# Minibinder substitutions against nucleoid-associated protein JST88_12430

Target, JST88_12430 from unclassified Bacteroidota: MFGKLAEAQKKMQEIKDRLETVIVTGESEQGKVVAEANGNNRIRSITINESLFKIGDKNEVEELITLAVNRALEASEKLMQIEMAAASKDILPGFLQK

Starting binder: NEEDEEEEEKEDIMDFIIDIIKAARRYVDNIEKNNPDFKSPEEAEAFRRFVQALKDLEGAKDSDEALKKFSKFIQALFDFLIALQ

Modelled complex:
């Protein structure tokens, strides 16, 4: 059991490490705001089309950023949930046999 | 095609989760039936949290909720197994 548990924890960590470098996106305003997140719920970048600054409504830009960020984080959570579930197929049955 | 393969993979994951729920329920029931005293409050608390995570997963209403609850279930199970060490 102990070696098996350590092996499972290592596989879980490998997934978390891989998810750190994967990129998902969320966007708003037809792609004029794009947020990139990794698979571990961290925003990596936000890109805003300069045209939004020339239009000049600060509150609208803030709302569009918030929307893009929330969409990126939602994608990040879904990716993590799917990847963990898929990886668990080789891990969980051995712990629940007894 | 790619779309059919993605749908099939989602269904495979959901089928696996259902099988794990059944196995986990049996595992929990067996522990409770044999009623071993846990060696520490930490072990007992970890078991309690694991049982609650299983109950939450059993109550999931759709696949999105099931995936979210399953992720929490995995954590709770490993927390319990670590506490047993």
């Amino acid at each position: 059991m102990f070696g098996k548990l350590a092996e499972a924890q290592k596989k879980m960590q490998e997934i978390k490490d891989r998810l750190e470098t994967v990129i998902v996106t969320g966007e708003s305003e037809q792609g004029k705001v794009v947020a990139e997140a990794n698979g571990n719920n961290r925003i990596r970048s936000i890109t805003i089309n300069e045209s939004l600054f020339k239009i000049g409504d600060k509150n609208e830009v803030e709302e569009l950023i918030t929307l893009a960020v929330n969409r990126a984080l939602e994608a990040s959570e879904k990716l993590m949930q799917i990847e963990m579930a898929a990886a668990s197929k080789d891990i969980l049955p051995g712990f629940l046999q007894k | 095609n790619e779309e059919d393969e993605e749908e099939e993979e989602k269904e495979d994951i959901m089928d696996f989760i259902i099988d794990i729920i059944k196995a986990a329920r049996r595992y929990v029931d067996n522990i409770e039936k044999n009623n071993p005293d846990f060696k520490s409050p930490e072990e007992a608390e970890a078991f309690r949290r694991f049982v609650q995570a299983l109950k939450d997963l059993e109550g999931a209403k759709d696949s999105d909720e099931a995936l979210k609850k399953f992720s929490k279930f995995i954590q709770a199970l490993f927390d319990f197994l670590i506490a047993l060490q």

All structures, and every gain, loss or tie described here, were computational estimates rather than measurements.

## 1. Y27K+L67M

Y27, on the binder's helix 1, rested against target L96, while L67, on helix 3, met target Q81. The mutant scored far below the starting design, which remained the current lead. No reliable complex emerged. Lysine may have covered L96 poorly compared with an aromatic ring, although methionine could also have been responsible.

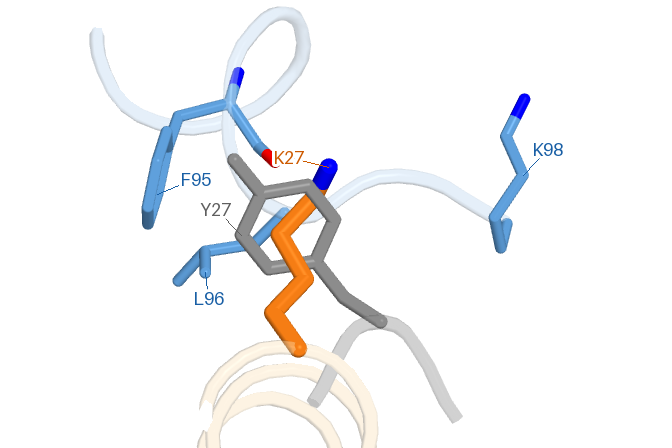
Y27K near target F95, L96 and K98, with the old side chain gray, the new one orange and target residues blue. Throughout, dashed lines are the polar contacts of just the one model drawn; only those that persist from model to model count as bonds in the text.

## 2. L67P+L81M

Both leucines belonged to binder helix 3, with L67 against target Q81 and L81 against target L5 and F95. This pair underperformed badly in silico, and its placement was uncertain. Proline was the likelier culprit, since it lacks the backbone NH needed for helical hydrogen bonding.

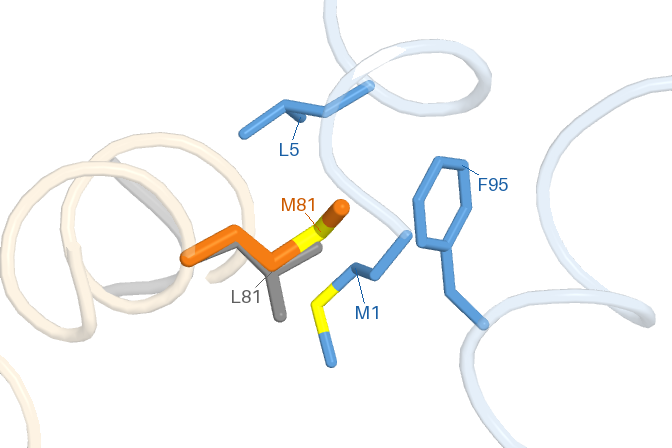
L81M overlaid on the earlier pose, beside target M1, L5 and F95.

## 3. D12N+A24V

On binder helix 1, D12 grazed target K89 and A24 grazed target L96. The prediction put the mutant far behind the current lead, without a dependable binding mode. Asparagine removed a charge complementary to K89, and β-branched valine suits helices less well than alanine. Either might have mattered.

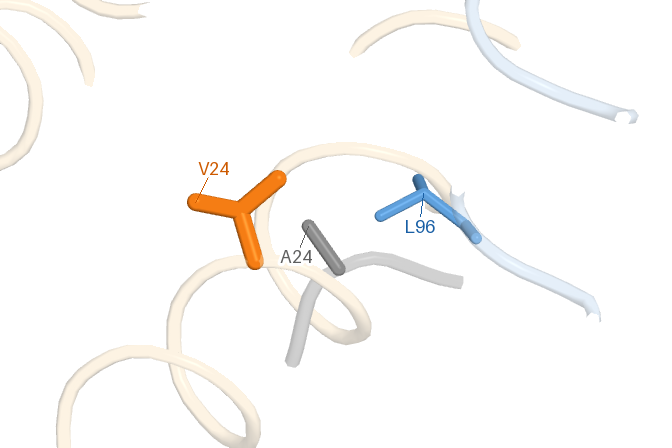
A24V beside target L96.

## 4. F78L+L81F+Q85W

Binder F78 nestled among target L5, A8, M12, L92 and F95. Nearby, binder L81 touched target L5 and F95, and the terminal Q85 touched target F2 and L5. The mutant was inferior by the score and was dropped.

L78 kept only target F95, F81 met M1 and F95, and W85 retained F2, so all three positions lost L5. Binder F70 and I74 gained target S88 and binder L77 gained L92, while binder I20 lost P93. The larger rings at 81 and 85 apparently could not replace the nonpolar coverage around F78.

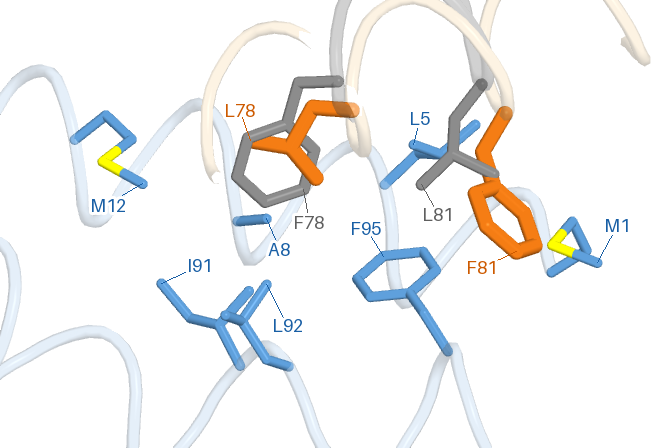
F78L and L81F among target M1, L5, A8, M12, I91, L92 and F95.

## 5. I13A+M14I+F78L

Binder I13 brushed target I82, A85, A86 and K89, M14 had no consistent partner, and F78 occupied the patch around target M12 and F95. This combination scored far below the current lead and could not be placed reliably. F78L had still allowed a pose in mutant 4, so trimming I13 or putting a β-branched residue at 14 may have added to the damage.

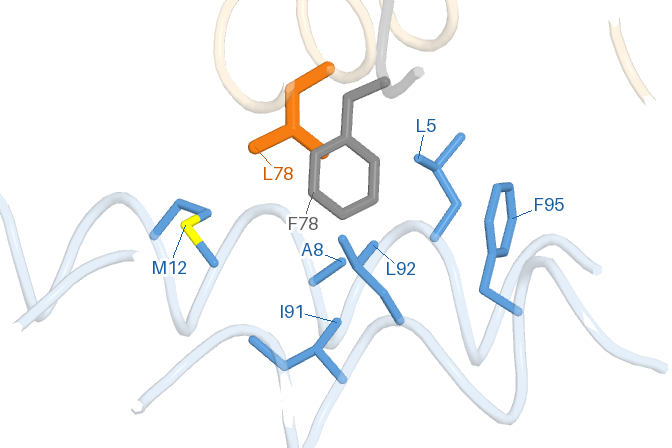
F78L facing target L5, A8, M12, I91, L92 and F95.

## 6. L67F+F78M

These substitutions replaced the binder leucine beside target Q81 and the ring lying between target L5, M12 and F95. The mutant came out far behind in the prediction, with its orientation unresolved. Flexible methionine may have been a poor replacement for a broad, flat ring, though added bulk at 67 could also have interfered.

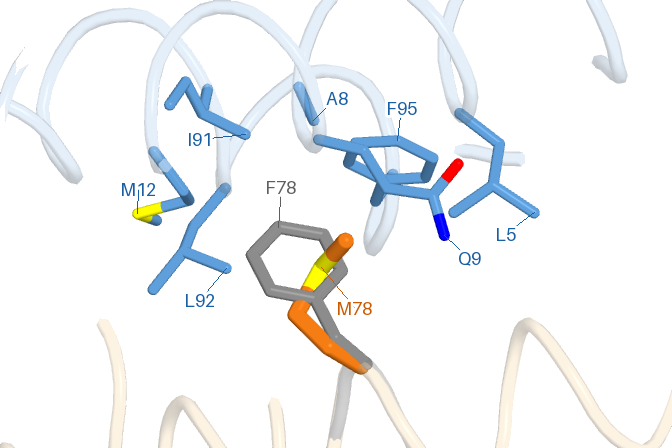
F78M near target L5, A8, Q9, M12, L92 and F95.

## 7. F70A+S71F+L81Q

On binder helix 3, F70 covered target A85 and L92, S71 skimmed target M80 and Q81, and L81 met target L5 and F95. By the score, the mutant was greatly inferior, and no convincing complex formed. Shifting the ring along by one residue probably left L92 less covered, while glutamine brought a polar amide to a greasy surface.

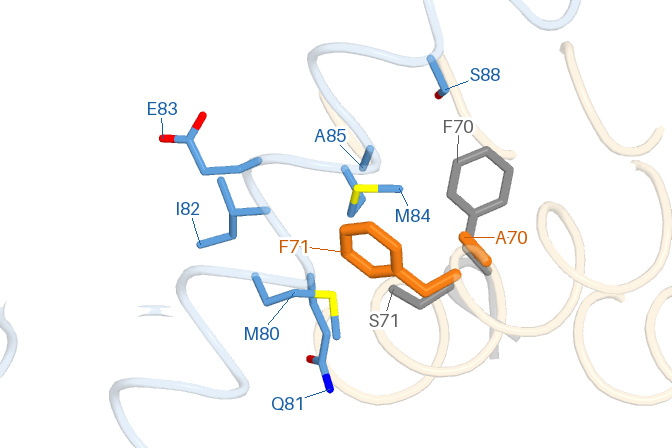
S71F and F70A overlaid on the earlier pose, along target M80 to A85 and S88.

## 8. A24L+L67V+I82F

Binder A24 lay just within reach of target L96, L67 leaned on target Q81, and I82 leaned on target Q9. The mutant fell far below the current lead in score and lacked a trustworthy pose. All three positions stayed nonpolar, which suggested a problem of shape, but no contacts were available to locate it.

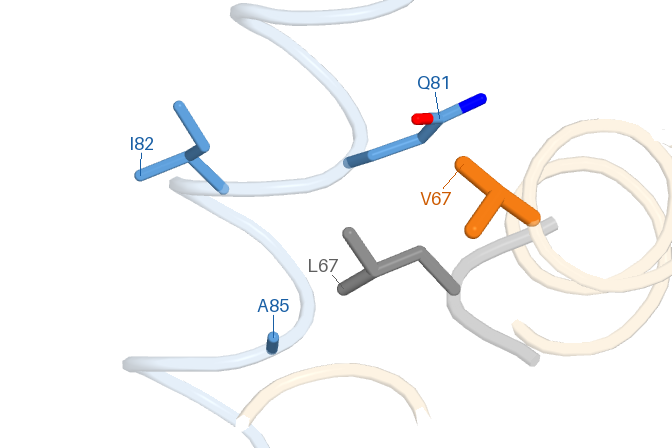
L67V beside target Q81, I82 and A85.

## 9. A23I+A24I+K68H

Binder A23 sat against target L96, A24 approached it loosely, and K68 made slight contact with target Q81. In silico, the mutant underperformed by a wide margin, leaving its placement in doubt. Adjacent β-branched isoleucines may have strained helix 1 or crowded L96. The histidine's contribution could not be separated.

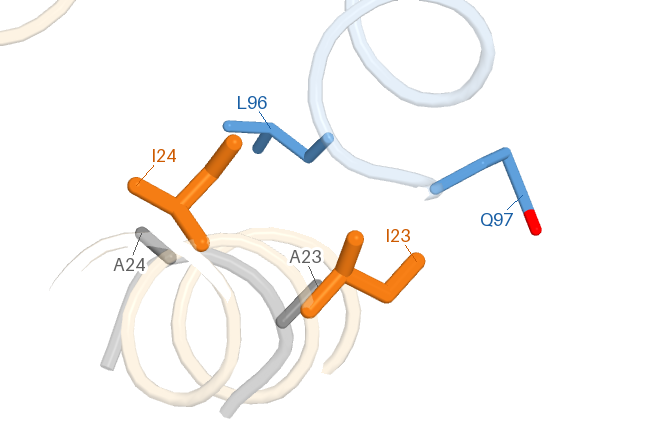
A23I and A24I overlaid on the earlier pose, near target L96 and Q97.

## 10. I13K+Y27F+I74M

Binder I13 lightly touched a target stretch including I82 and K89, Y27 lay on target L96, and I74 lay on target M12. The mutant scored far below the current lead, with no credible arrangement of the chains. The changes at 27 and 74 were fairly conservative, so a positive charge near target K89 was a plausible, unproven cause.

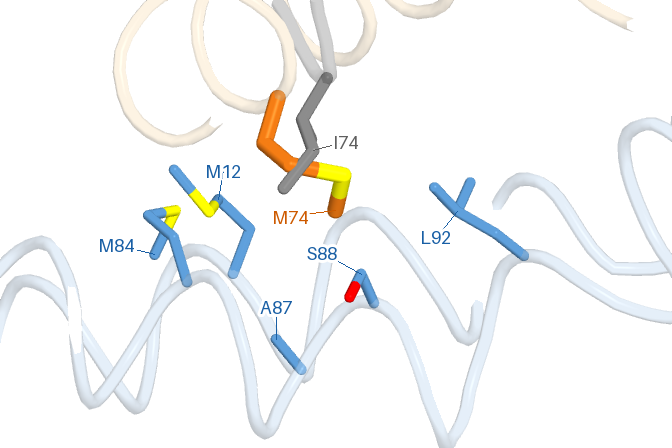
I74M among target M12, M84, A87, S88 and L92.

## 11. R26Y+F70T+Q85D

Binder R26 had no persistent contact, F70 rested on target A85 and L92, and Q85 rested on target F2 and L5. This mutant finished well behind in the prediction and gave no reliable pose. Threonine offered much less nonpolar surface than the ring, and aspartate put extra charge beside hydrophobic partners, both probably unfavorable.

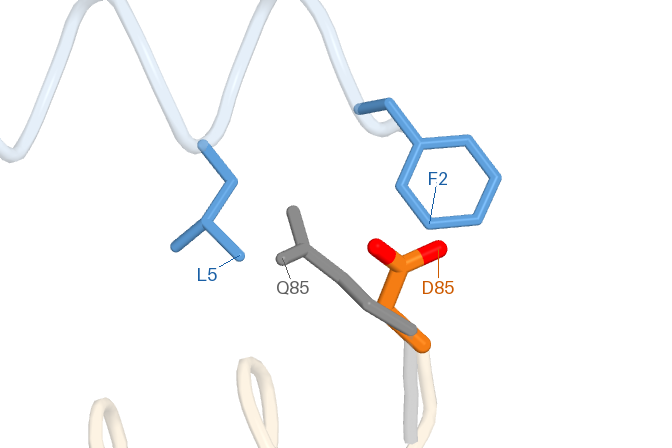
Q85D overlaid on the earlier pose, beside target F2 and L5.

## 12. F16A+L77D+L81F

Binder F16 spanned target S88, K89 and P93, L77 touched target L96, and L81 touched target L5 and F95. The result was far inferior by the score, and the binder found no well-defined position. Losing the F16 ring and setting a carboxylate against L96, where burial would be costly, were both likely liabilities.

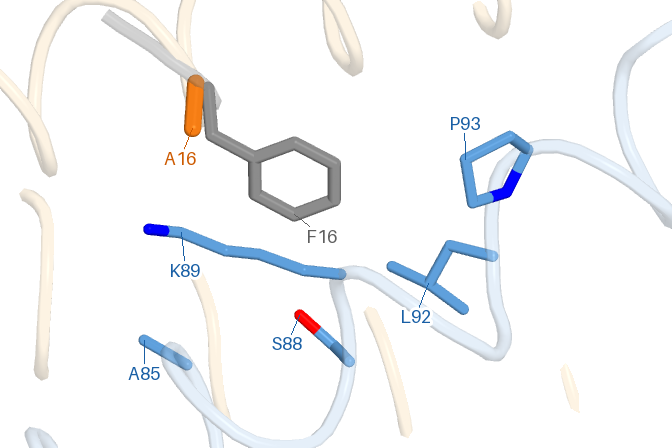
F16A overlaid on the earlier pose, near target A85, S88, K89, L92 and P93.

## 13. F16P+F70H

These binder phenylalanines approached the same target helix, F16 at S88, K89 and P93, and F70 at A85 and L92. The mutant heavily underperformed the current lead in silico, with no dependable complex. Proline probably disturbed helix 1 as well as removing a ring, while histidine was a smaller, more polar partner for L92.

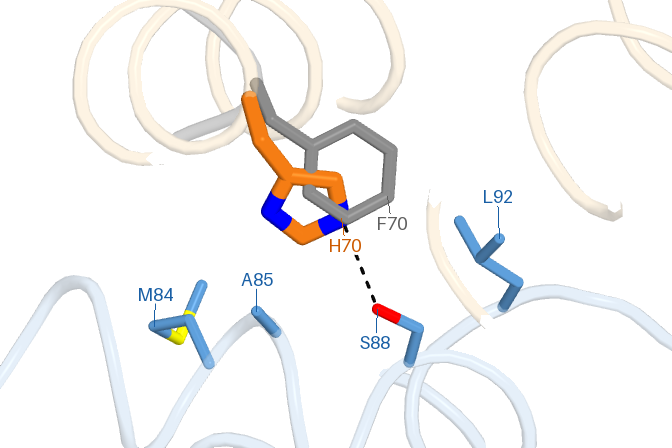
F70H beside target M84, A85, S88 and L92.

## 14. D12N+F70W+I82F

Binder D12 sat at the edge of target K89, F70 covered target A85 and L92, and I82 met target Q9. The score dropped far below that of the starting design, still the current lead, and the pose was uncertain. The larger rings may have been hard to accommodate, but D12N and I82F had each appeared in an earlier losing mutant, so tryptophan could not be singled out.

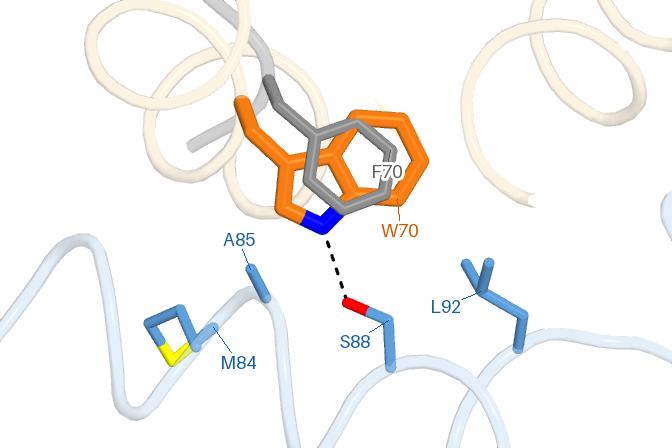
F70W near target M84, A85, S88 and L92.

## 15. E9R+A23M

On binder helix 1, E9 had no stable target partner, and A23 touched only target L96. The mutant came out ahead in the prediction and became the current lead.

R9 formed a salt bridge with target E83, and M23 extended across target P93, L96 and Q97. Binder A24 also settled onto target L96, and binder L67 reached target I82. Charge reversal probably turned a potential repulsion into an attraction, while methionine supplied reach without isoleucine's branching near the backbone. Neither substitution was tested alone.

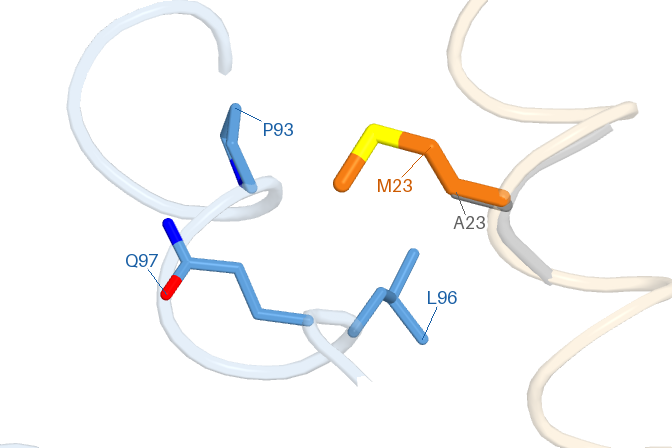
A23M against target P93, L96 and Q97.

## 16. R9M+A24M

In the current lead, binder R9 paired with target E83 and A24 sat against target L96. The mutant was far inferior by the score, could not be positioned with confidence, and was discarded. Methionine could not preserve the salt bridge, and position 24 may have had little spare room, consistent with the earlier valine, leucine and isoleucine mutants.

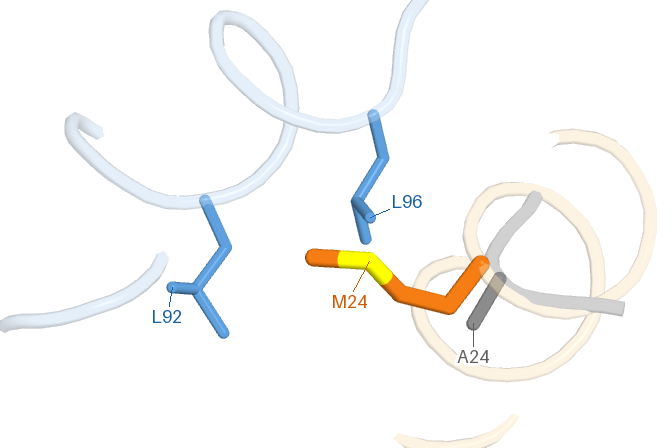
A24M overlaid on the earlier pose, beside target L92 and L96.

## 17. R9N+F16E

Binder R9 supplied the salt bridge to target E83, and F16 lay across target S88, K89 and P93. The pair scored far below the current lead and was not kept.

N9 had no lasting contact, and E16 retained only target K89. Binder I20 lost target L96, although binder F70 gained S88. Placing an acid beside K89 apparently did not compensate for losing both the ring and the E83 pairing.

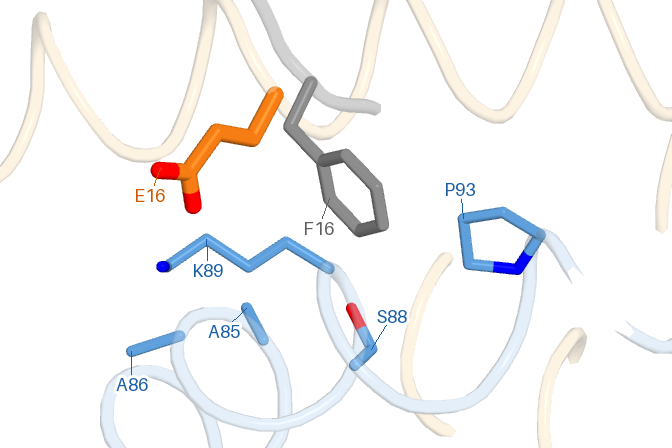
F16E near target A85, A86, S88, K89 and P93.

## 18. K10I+S71V+I82A

Binder K10 had no regular partner, S71 grazed target Q81, and I82 contacted target Q9. This mutant outperformed the current lead in silico and replaced it.

I10 met target I82, and V71 fitted against target M80 and Q81. A82 only brushed target L5, but binder F78 picked up Q9, while binder Q85 lost L5. The new nonpolar contacts plausibly outweighed those surrendered near the binder's C terminus, though the individual contributions were unresolved.

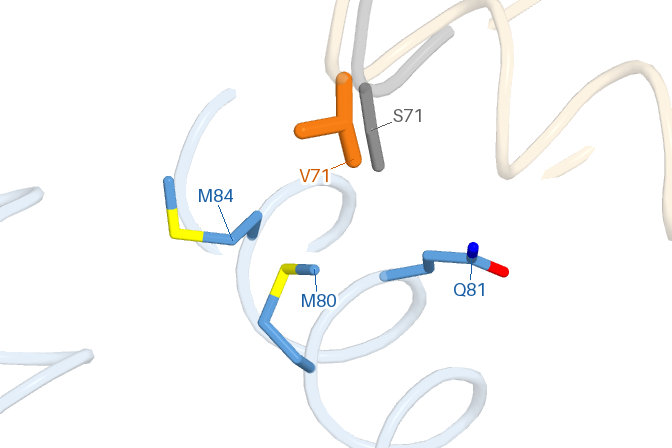
S71V against target M80, Q81 and M84.

## The final design and what the target wants

The best design carried E9R+K10I+A23M+S71V+I82A. It scored far above the start, and its interface was predicted with confidence.

Final binder: NEEDEEEERIEDIMDFIIDIIKMARRYVDNIEKNNPDFKSPEEAEAFRRFVQALKDLEGAKDSDEALKKFVKFIQALFDFLAALQ

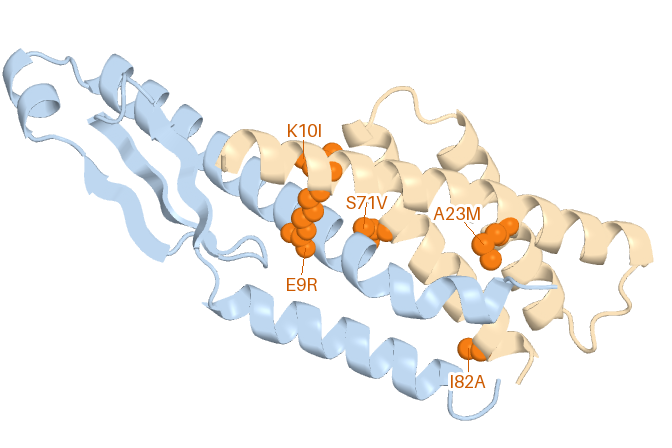
The final complex, with the target pale blue, the binder pale orange and side chains that differ from the start as orange spheres.

The predictions favored a nonpolar face built from binder helices 1 and 3. Phenylalanine suited position 16 against target S88, K89 and P93, position 70 against A85 and L92, and position 78 against L5, A8, Q9, L92 and F95. Binder I20, M23, A24, Y27 and L77 surrounded target L96, with a long, flexible side chain at 23 and a small one at 24. Aliphatic side chains completed the face, with binder I10 on target I82, L67 and V71 around Q81, I74 on M12 and L92, and L81 on L5 and F95.

Complementary charges accompanied this core in the model: binder R9 paired with target E83, D12 with K89, and D64 with K78.

The predictions disfavored mutants that replaced the three phenylalanines, enlarged binder position 24, removed the charge at 9 or 12, put proline in a helix, or set polar groups against the target's leucines. Because every mutant combined substitutions, these preferences remained inferences about predicted binding.